The site to be covered on this DinB-like domain-containing protein from Bacillales is largely nonpolar, with valine, leucine, methionine and phenylalanine side chains interspersed with amides and a few charges. A binder has to displace water from the greasy surface while leaving the polar groups with either a partner or access to solvent.

Target sequence: MSEMIIDTAKKVRQVVLYQVQAVPEELFDIQADSYNNTIRWNIGHMIYWMDTYMTLAFSKESAIPASYASFFNSGTAPANWAETPPPKEELIQQLSGQLNSLSELAPESLEVQLEAPLQFGPLTFNRAGELLNFAVVHEGMHIATCNCLLKVIQGNTNEKV

Starting minibinder, 84 residues: MSEEEEELAEVAMAMVDRAEEEFEELREAYEEARRGGDEEAALLFLLALVNLLVMYFEQRGEYEEDEEIRRLVERAKEKLRRLQ

In silico complex, binder last:
């Protein structure tokens, strides 16, 4: 179980890295109709929440720039950004750094009981591995959103002949 | 996608249906992962999603009181073991 969760998290992050690297940065901030977020926001949101899950699961200090909370936490939106967001190169460096952190996890660390149960929506988390599994689901959701955004952005461009 | 993966996906979507509106966003994300063409990534997402749904239902009183939910959860757990 624990080795599979870690392996899954690493493989999903590798797919995220591959897909993010393939997207030209000029597409990162295009606001598609019916979306309140962008490709850049979804990438940053994955980074922010993976850092948060790792901090909570393993009692670690945050390893990302403190400003990421104001750009990418739940409830933020690109329309409300007051400063220049992180560039693609930095986002890739953060994604890669988190992959390295996942690779350093010992499987037995996932069996650790959290200091207190955590609640996210309808779910209660009691063990570190449960949080890491949720991180995988969360990351999969946001890379899927990026893929949807990309299709809309590129479909709109192709339709203008 | 293998027959085992398709059967797990059916069970997962049935679990999403039984959770009413709590996880509809996850159904949509899974469907998009499928359409993305990376079959390994879609399978990995499905495995994590099923683990989450099993955890959700086992924490609820419905798991103890609803035989249909209990069967669905146990079927999901068995299919997870086969794919791991």
């Amino acid at each position: 179980m624990s080795e599979m969760i870690i392996d899954t998290a690493k493989k999903v992050r590798q797919v995220v890295l591959y897909q993010v690297q393939a997207v030209p940065e000029e597409l990162f901030d295009i606001q598609a109709d019916s979306y309140n977020n962008t490709i850049r926001w979804n990438i940053g949101h994955m980074i922010y929440w993976m850092d948060t899950y790792m901090t909570l699961a393993f009692s670690k200090e945050s390893a990302i720039p403190a400003s990421y909370a104001s750009f990418f936490n739940s409830g933020t939106a690109p329309a409300n950004w007051a400063e220049t967001p992180p560039p693609k190169e930095e986002l890739i460096q953060q994604l890669s750094g988190q992959l390295n952190s996942l690779s350093e996890l010992a499987p037995e660390s996932l069996e650790v009981q959290l200091e207190a149960p955590l609640q996210f929506g309808p779910l209660t988390f009691n063990r570190a591995g449960e949080l890491l599994n949720f991180a995988v689901v969360h990351e999969g959701m946001h890379i899927a959103t990026c893929n949807c955004l990309l299709k809309v952005i590129q479909g709109n461009t192709n339709e203008k002949v | 996608m293998s027959e085992e993966e398709e059967e797990l996906a059916e069970v997962a979507m049935a679990m999403v249906d039984r959770a009413e509106e709590e996880f509809e966003e996850l159904r949509e994300a899974y469907e998009e992962a499928r359409r993305g063409g990376d079959e390994e990534a879609a399978l990995l997402f499905l495995l994590a999603l099923v683990n989450l749904l099993v955890m959700y239902f086992e924490q609820r009183g419905e798991y103890e009181e609803d035989e249909e939910i209990r069967r669905l959860v146990e079927r999901a757990k068995e299919k997870l073991r086969r794919l791991q």

Every structure and outcome here is a computed view of the interface, not a lab measurement. Each variant is built on the best design so far, which I call the baseline, and all swaps are in the binder.

The first variant is p.Leu44His, in helix 3, where the leucine rests against target Thr8, Lys11 and Val12. If this swap goes ahead, the baseline is predicted to be the better binder by far. The variant cannot be placed reliably on the target. A flat, polar imidazole probably substitutes poorly for a branched hydrocarbon on this patch.

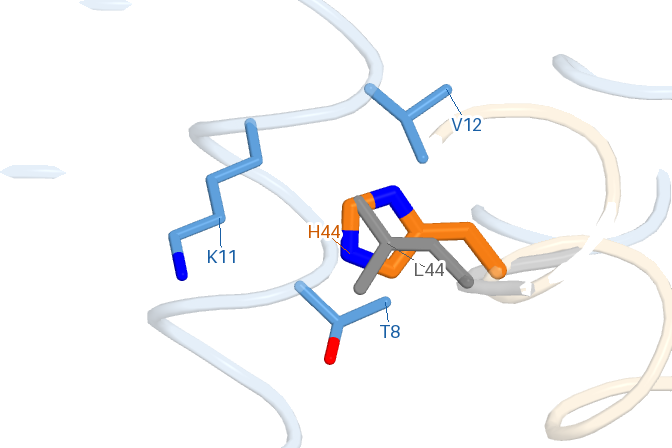
The p.Leu44His swap overlaid on the baseline pose, with the old side chain gray, the new one orange, and target Thr8, Lys11 and Val12 blue. These views use one predicted model apiece and draw its polar contacts as dashes; only those that persist from model to model count as bonds in the text.

Next, p.Leu44Lys comes with p.Leu52Glu. Leu44 has the contacts just described, and Leu52, also in helix 3, touches target Leu123, Phe134 and Val137. This variant shows greatly reduced predicted binding and no dependable pose. Burying charges where leucines sat is likely costly, though the two effects cannot be separated.

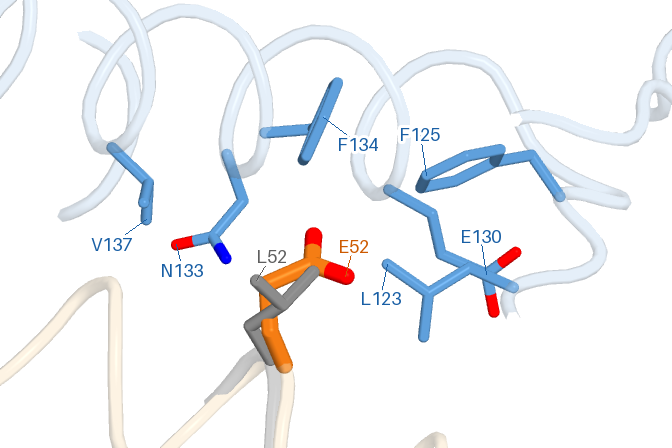
The p.Leu52Glu swap on the baseline pose, near target Leu123, Phe134 and Val137.

With p.Glu40Ala, the residue replaced is a helix 3 glutamate that forms a salt bridge with target Lys11. Benchmarked against the baseline, the variant ranks about equally for predicted binding, and Glu40 stays. The alanine makes no persistent target contact. The bridge may be worth little because water solvates both charges well.

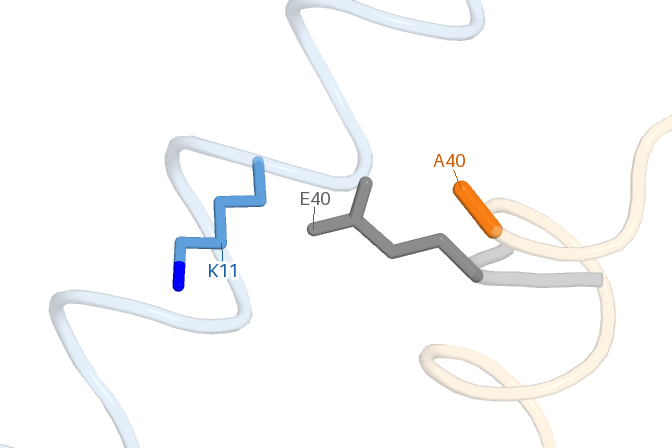
The p.Glu40Ala swap beside target Lys11.

In helix 2, p.Phe23His changes a ring that lies against target Pro122 and Leu123. If it were made, binding would be expected to suffer severely. No clear bound arrangement emerges. Histidine is still aromatic, so I infer that the size and hydrophobicity of phenylalanine are what count here.

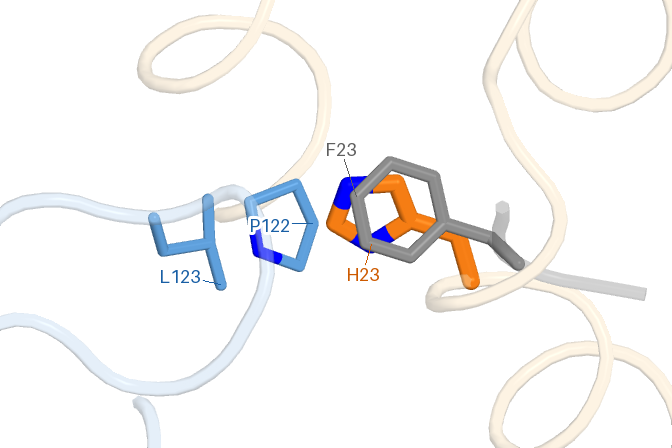
The p.Phe23His swap on the baseline pose, with target Pro122 and Leu123.

Another variant combines p.Glu32Met and p.Leu44Phe. Glu32, in helix 2, touches target Ala144 and Cys148 and pairs with the charge of target Lys151, while Leu44 meets target Thr8, Lys11 and Val12. Once both swaps are in, predicted affinity is much lower, and the placement is uncertain. Phenylalanine may be too bulky for the leucine's space, but this pair alone cannot assign blame.

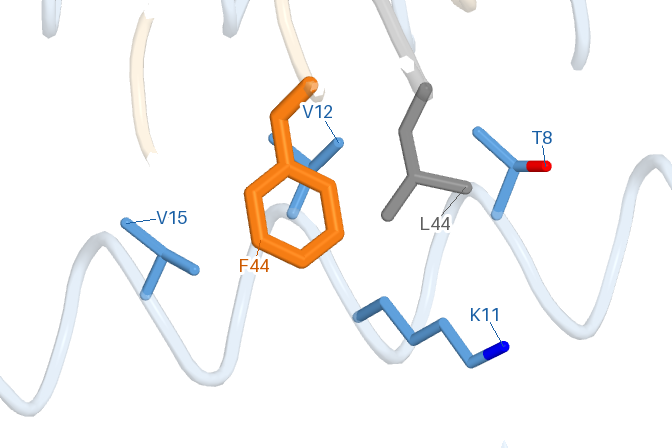
The p.Leu44Phe swap among target Thr8, Lys11, Val12 and Val15.

The pair p.Ala29Asn and p.Glu32Asp alters that same glutamate and a helix 2 alanine sitting against target Met141. If these go ahead, the baseline is expected to remain much the stronger binder. There are no trustworthy new contacts to inspect. Asparagine might crowd the methionine with a polar group, or aspartate might bring its charge too near the nonpolar surface.

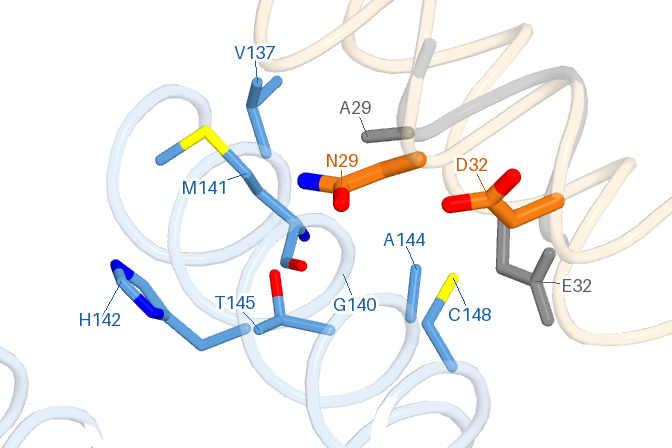
The p.Ala29Asn and p.Glu32Asp swaps on the baseline pose, facing target Met141, Ala144 and Cys148.

Now take p.Glu22Ile with p.Asp38Arg. Glu22 in helix 2 leans on target Pro122, and the loop residue Asp38 just grazes target Val15. The variant shows sharply reduced binding in the prediction, with no settled pose. The old contacts do not explain so large a drop, although the pair does shift the binder's charge considerably.

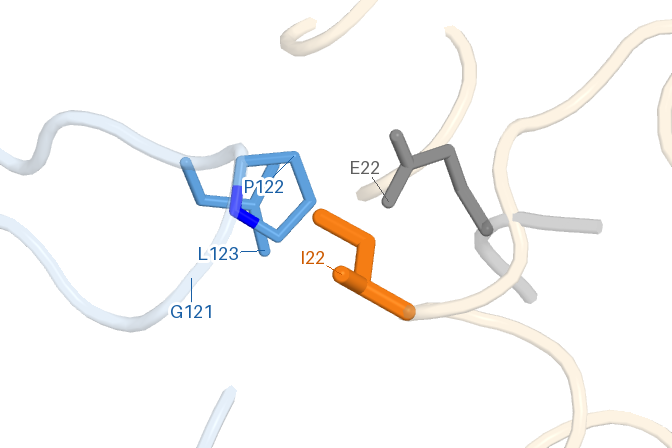
The p.Glu22Ile swap on the baseline pose, by target Gly121, Pro122 and Leu123.

Both p.Ala48Thr and p.Met55Tyr fall in helix 3. Ala48 touches target Val136 and makes a backbone hydrogen bond to target Asn133, while Met55 lies across target Leu123, Phe125 and Glu130. Against the baseline, this variant ranks far lower for predicted binding. Its pose is unresolved. A branched threonine may not fit at such close quarters, and a rigid ring may not follow the surface as methionine does.

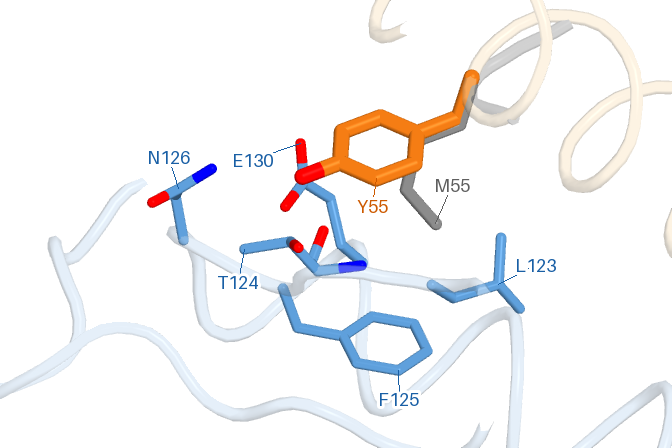
The p.Met55Tyr swap on the baseline pose, near target Leu123, Phe125 and Glu130.

The swap p.Phe45Asn replaces a helix 3 ring covering target Val137 and Gly140. Were it made, binding is predicted to be badly compromised, and no convincing complex appears. Glycine leaves a hollow on a helix surface that a large ring can fill, whereas a small amide probably cannot.

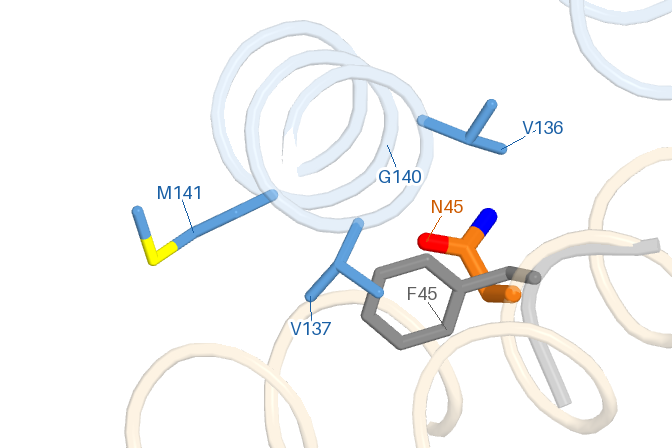
The p.Phe45Asn swap on the baseline pose, opposite target Val136, Val137, Gly140 and Met141.

Still on the starting sequence, p.Glu22Asp is paired with p.Glu32Met. Glu22 contacts target Pro122, and Glu32 contacts target Ala144, Cys148 and Lys151. Once these are in, predicted affinity is higher, and this becomes the baseline. Asp22 still touches the proline, while Met32 keeps the alanine and cysteine contacts without the salt bridge. Methionine plausibly suits that weakly polar patch better than a carboxylate, though neither swap is tested alone. Its acceptance here also points suspicion at Phe44 in the earlier pairing.

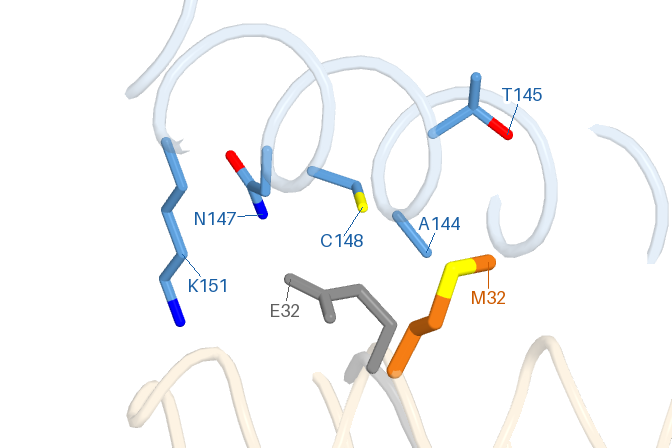
The p.Glu32Met swap with target Ala144, Thr145, Cys148 and Lys151.

In p.Arg35Tyr, the old helix 2 residue has a backbone hydrogen bond to target Lys151. If this goes ahead, the baseline is predicted to be roughly matched, so Arg35 is retained. Tyrosine finds no lasting contact, which suggests that the bond contributes little.

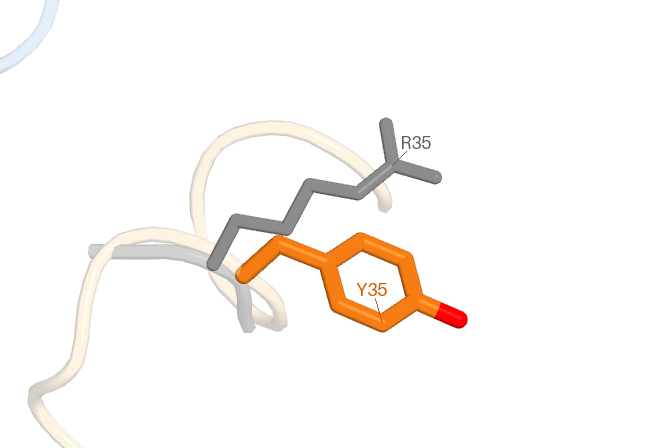
The p.Arg35Tyr swap, with no target residue near enough to draw.

The neighbouring swaps p.Asn51Lys and p.Leu52Met are made together in helix 3. Asn51 sits against target Asn133 and hydrogen bonds to it, and Leu52 meets target Leu123, Phe134 and Val137. The variant shows much weaker computed binding and no reliable placement. Lysine cannot reproduce an amide's hydrogen bonding, and methionine lacks leucine's branched shape, so either could be responsible.

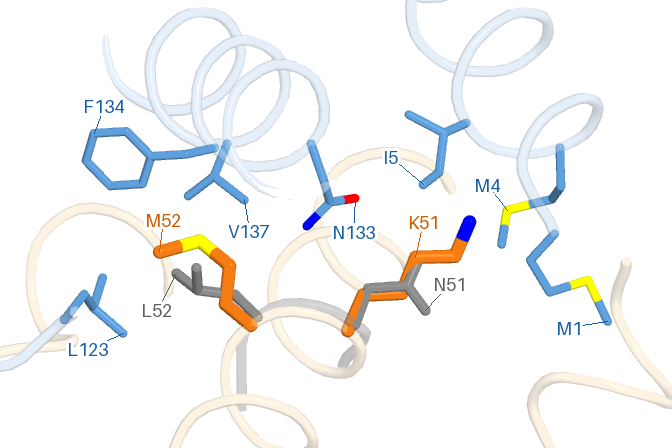
The p.Asn51Lys and p.Leu52Met swaps on the baseline pose, near target Leu123, Asn133, Phe134 and Val137.

Earlier in helix 3, p.Ala41Leu changes an alanine that touches target Val15. With this swap made, binding is expected to improve, and it is carried into the baseline. Leu41 keeps that contact and also reaches target Ile143, probably covering nonpolar surface that alanine leaves open. Elsewhere, binder Gly36 gains a backbone hydrogen bond to target Lys151, and binder Phe23 loses contact with target Pro122.

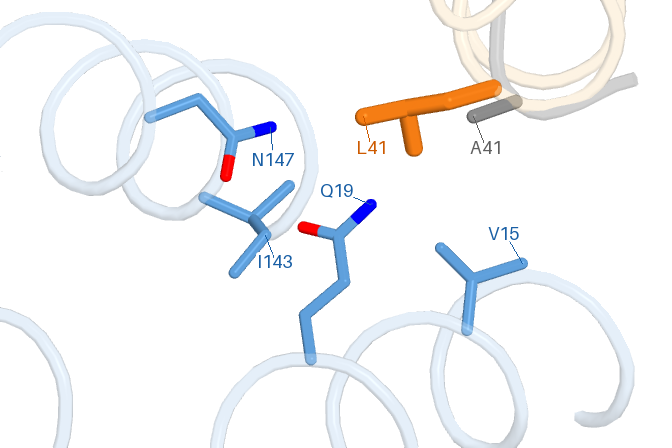
The p.Ala41Leu swap among target Val15, Gln19, Ile143 and Asn147.

Then p.Glu40Ile joins p.Ala48His. In this baseline Glu40 only brushes target Val15, while Ala48 nestles against target Val136 and Val137 and keeps its backbone bond to target Asn133. Once both are in, modelled affinity is far lower, with no well-defined pose. Since Glu40 proved dispensable earlier, crowding by His48 is the likelier cause, though the isoleucine is not cleared.

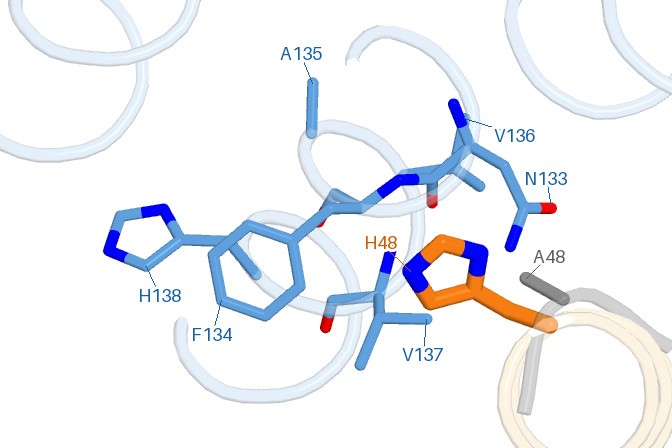
The p.Ala48His swap on the baseline pose, against target Asn133, Val136 and Val137.

With p.Tyr56Arg, the outgoing helix 3 ring rests on target Leu123. Benchmarked against the baseline, the variant ranks far lower for predicted binding and cannot be positioned with confidence. A flexible, charged side chain is probably a poor cover for that leucine.

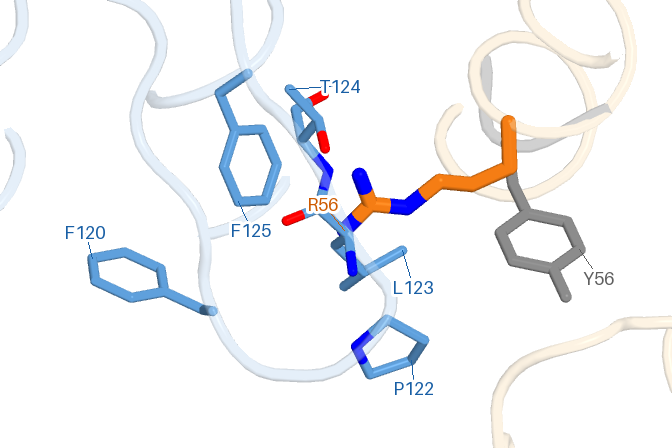
The p.Tyr56Arg swap on the baseline pose, near target Pro122, Leu123 and Phe125.

The best design overall carries p.Glu22Asp, p.Glu32Met and p.Ala41Leu. It is predicted to bind far better than the start, with a confidently modelled interface.

Final sequence: MSEEEEELAEVAMAMVDRAEEDFEELREAYEMARRGGDEELALLFLLALVNLLVMYFEQRGEYEEDEEIRRLVERAKEKLRRLQ

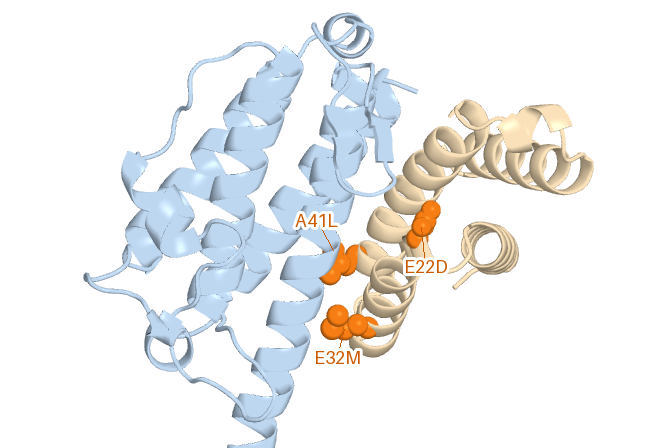
The whole final complex, with the target pale blue, the binder pale orange, and the side chains changed by p.Glu22Asp, p.Glu32Met and p.Ala41Leu as orange spheres.

For this target, the predictions favor a closely fitted hydrophobic face on binder helices 2 and 3. Single swaps give the clearest evidence: leucine at 44 against target Thr8, Lys11 and Val12, leucine at 41 spanning target Val15 and Ile143, Phe45 over target Val137 and Gly140, and the rings of Phe23 and Tyr56 on target Leu123. Paired swaps suggest, less firmly, that the binder should have alanines at 29 and 48, leucine at 52, methionines at 32 and 55, aspartate at 22, and an amide at 51 for target Asn133.

The contacts of binder Glu40 and Arg35 appear optional. What the predictions disfavor is polarity or charge in place of the hydrophobic contacts and, probably, extra bulk where the fit is already close, as at binder positions 44 and 48.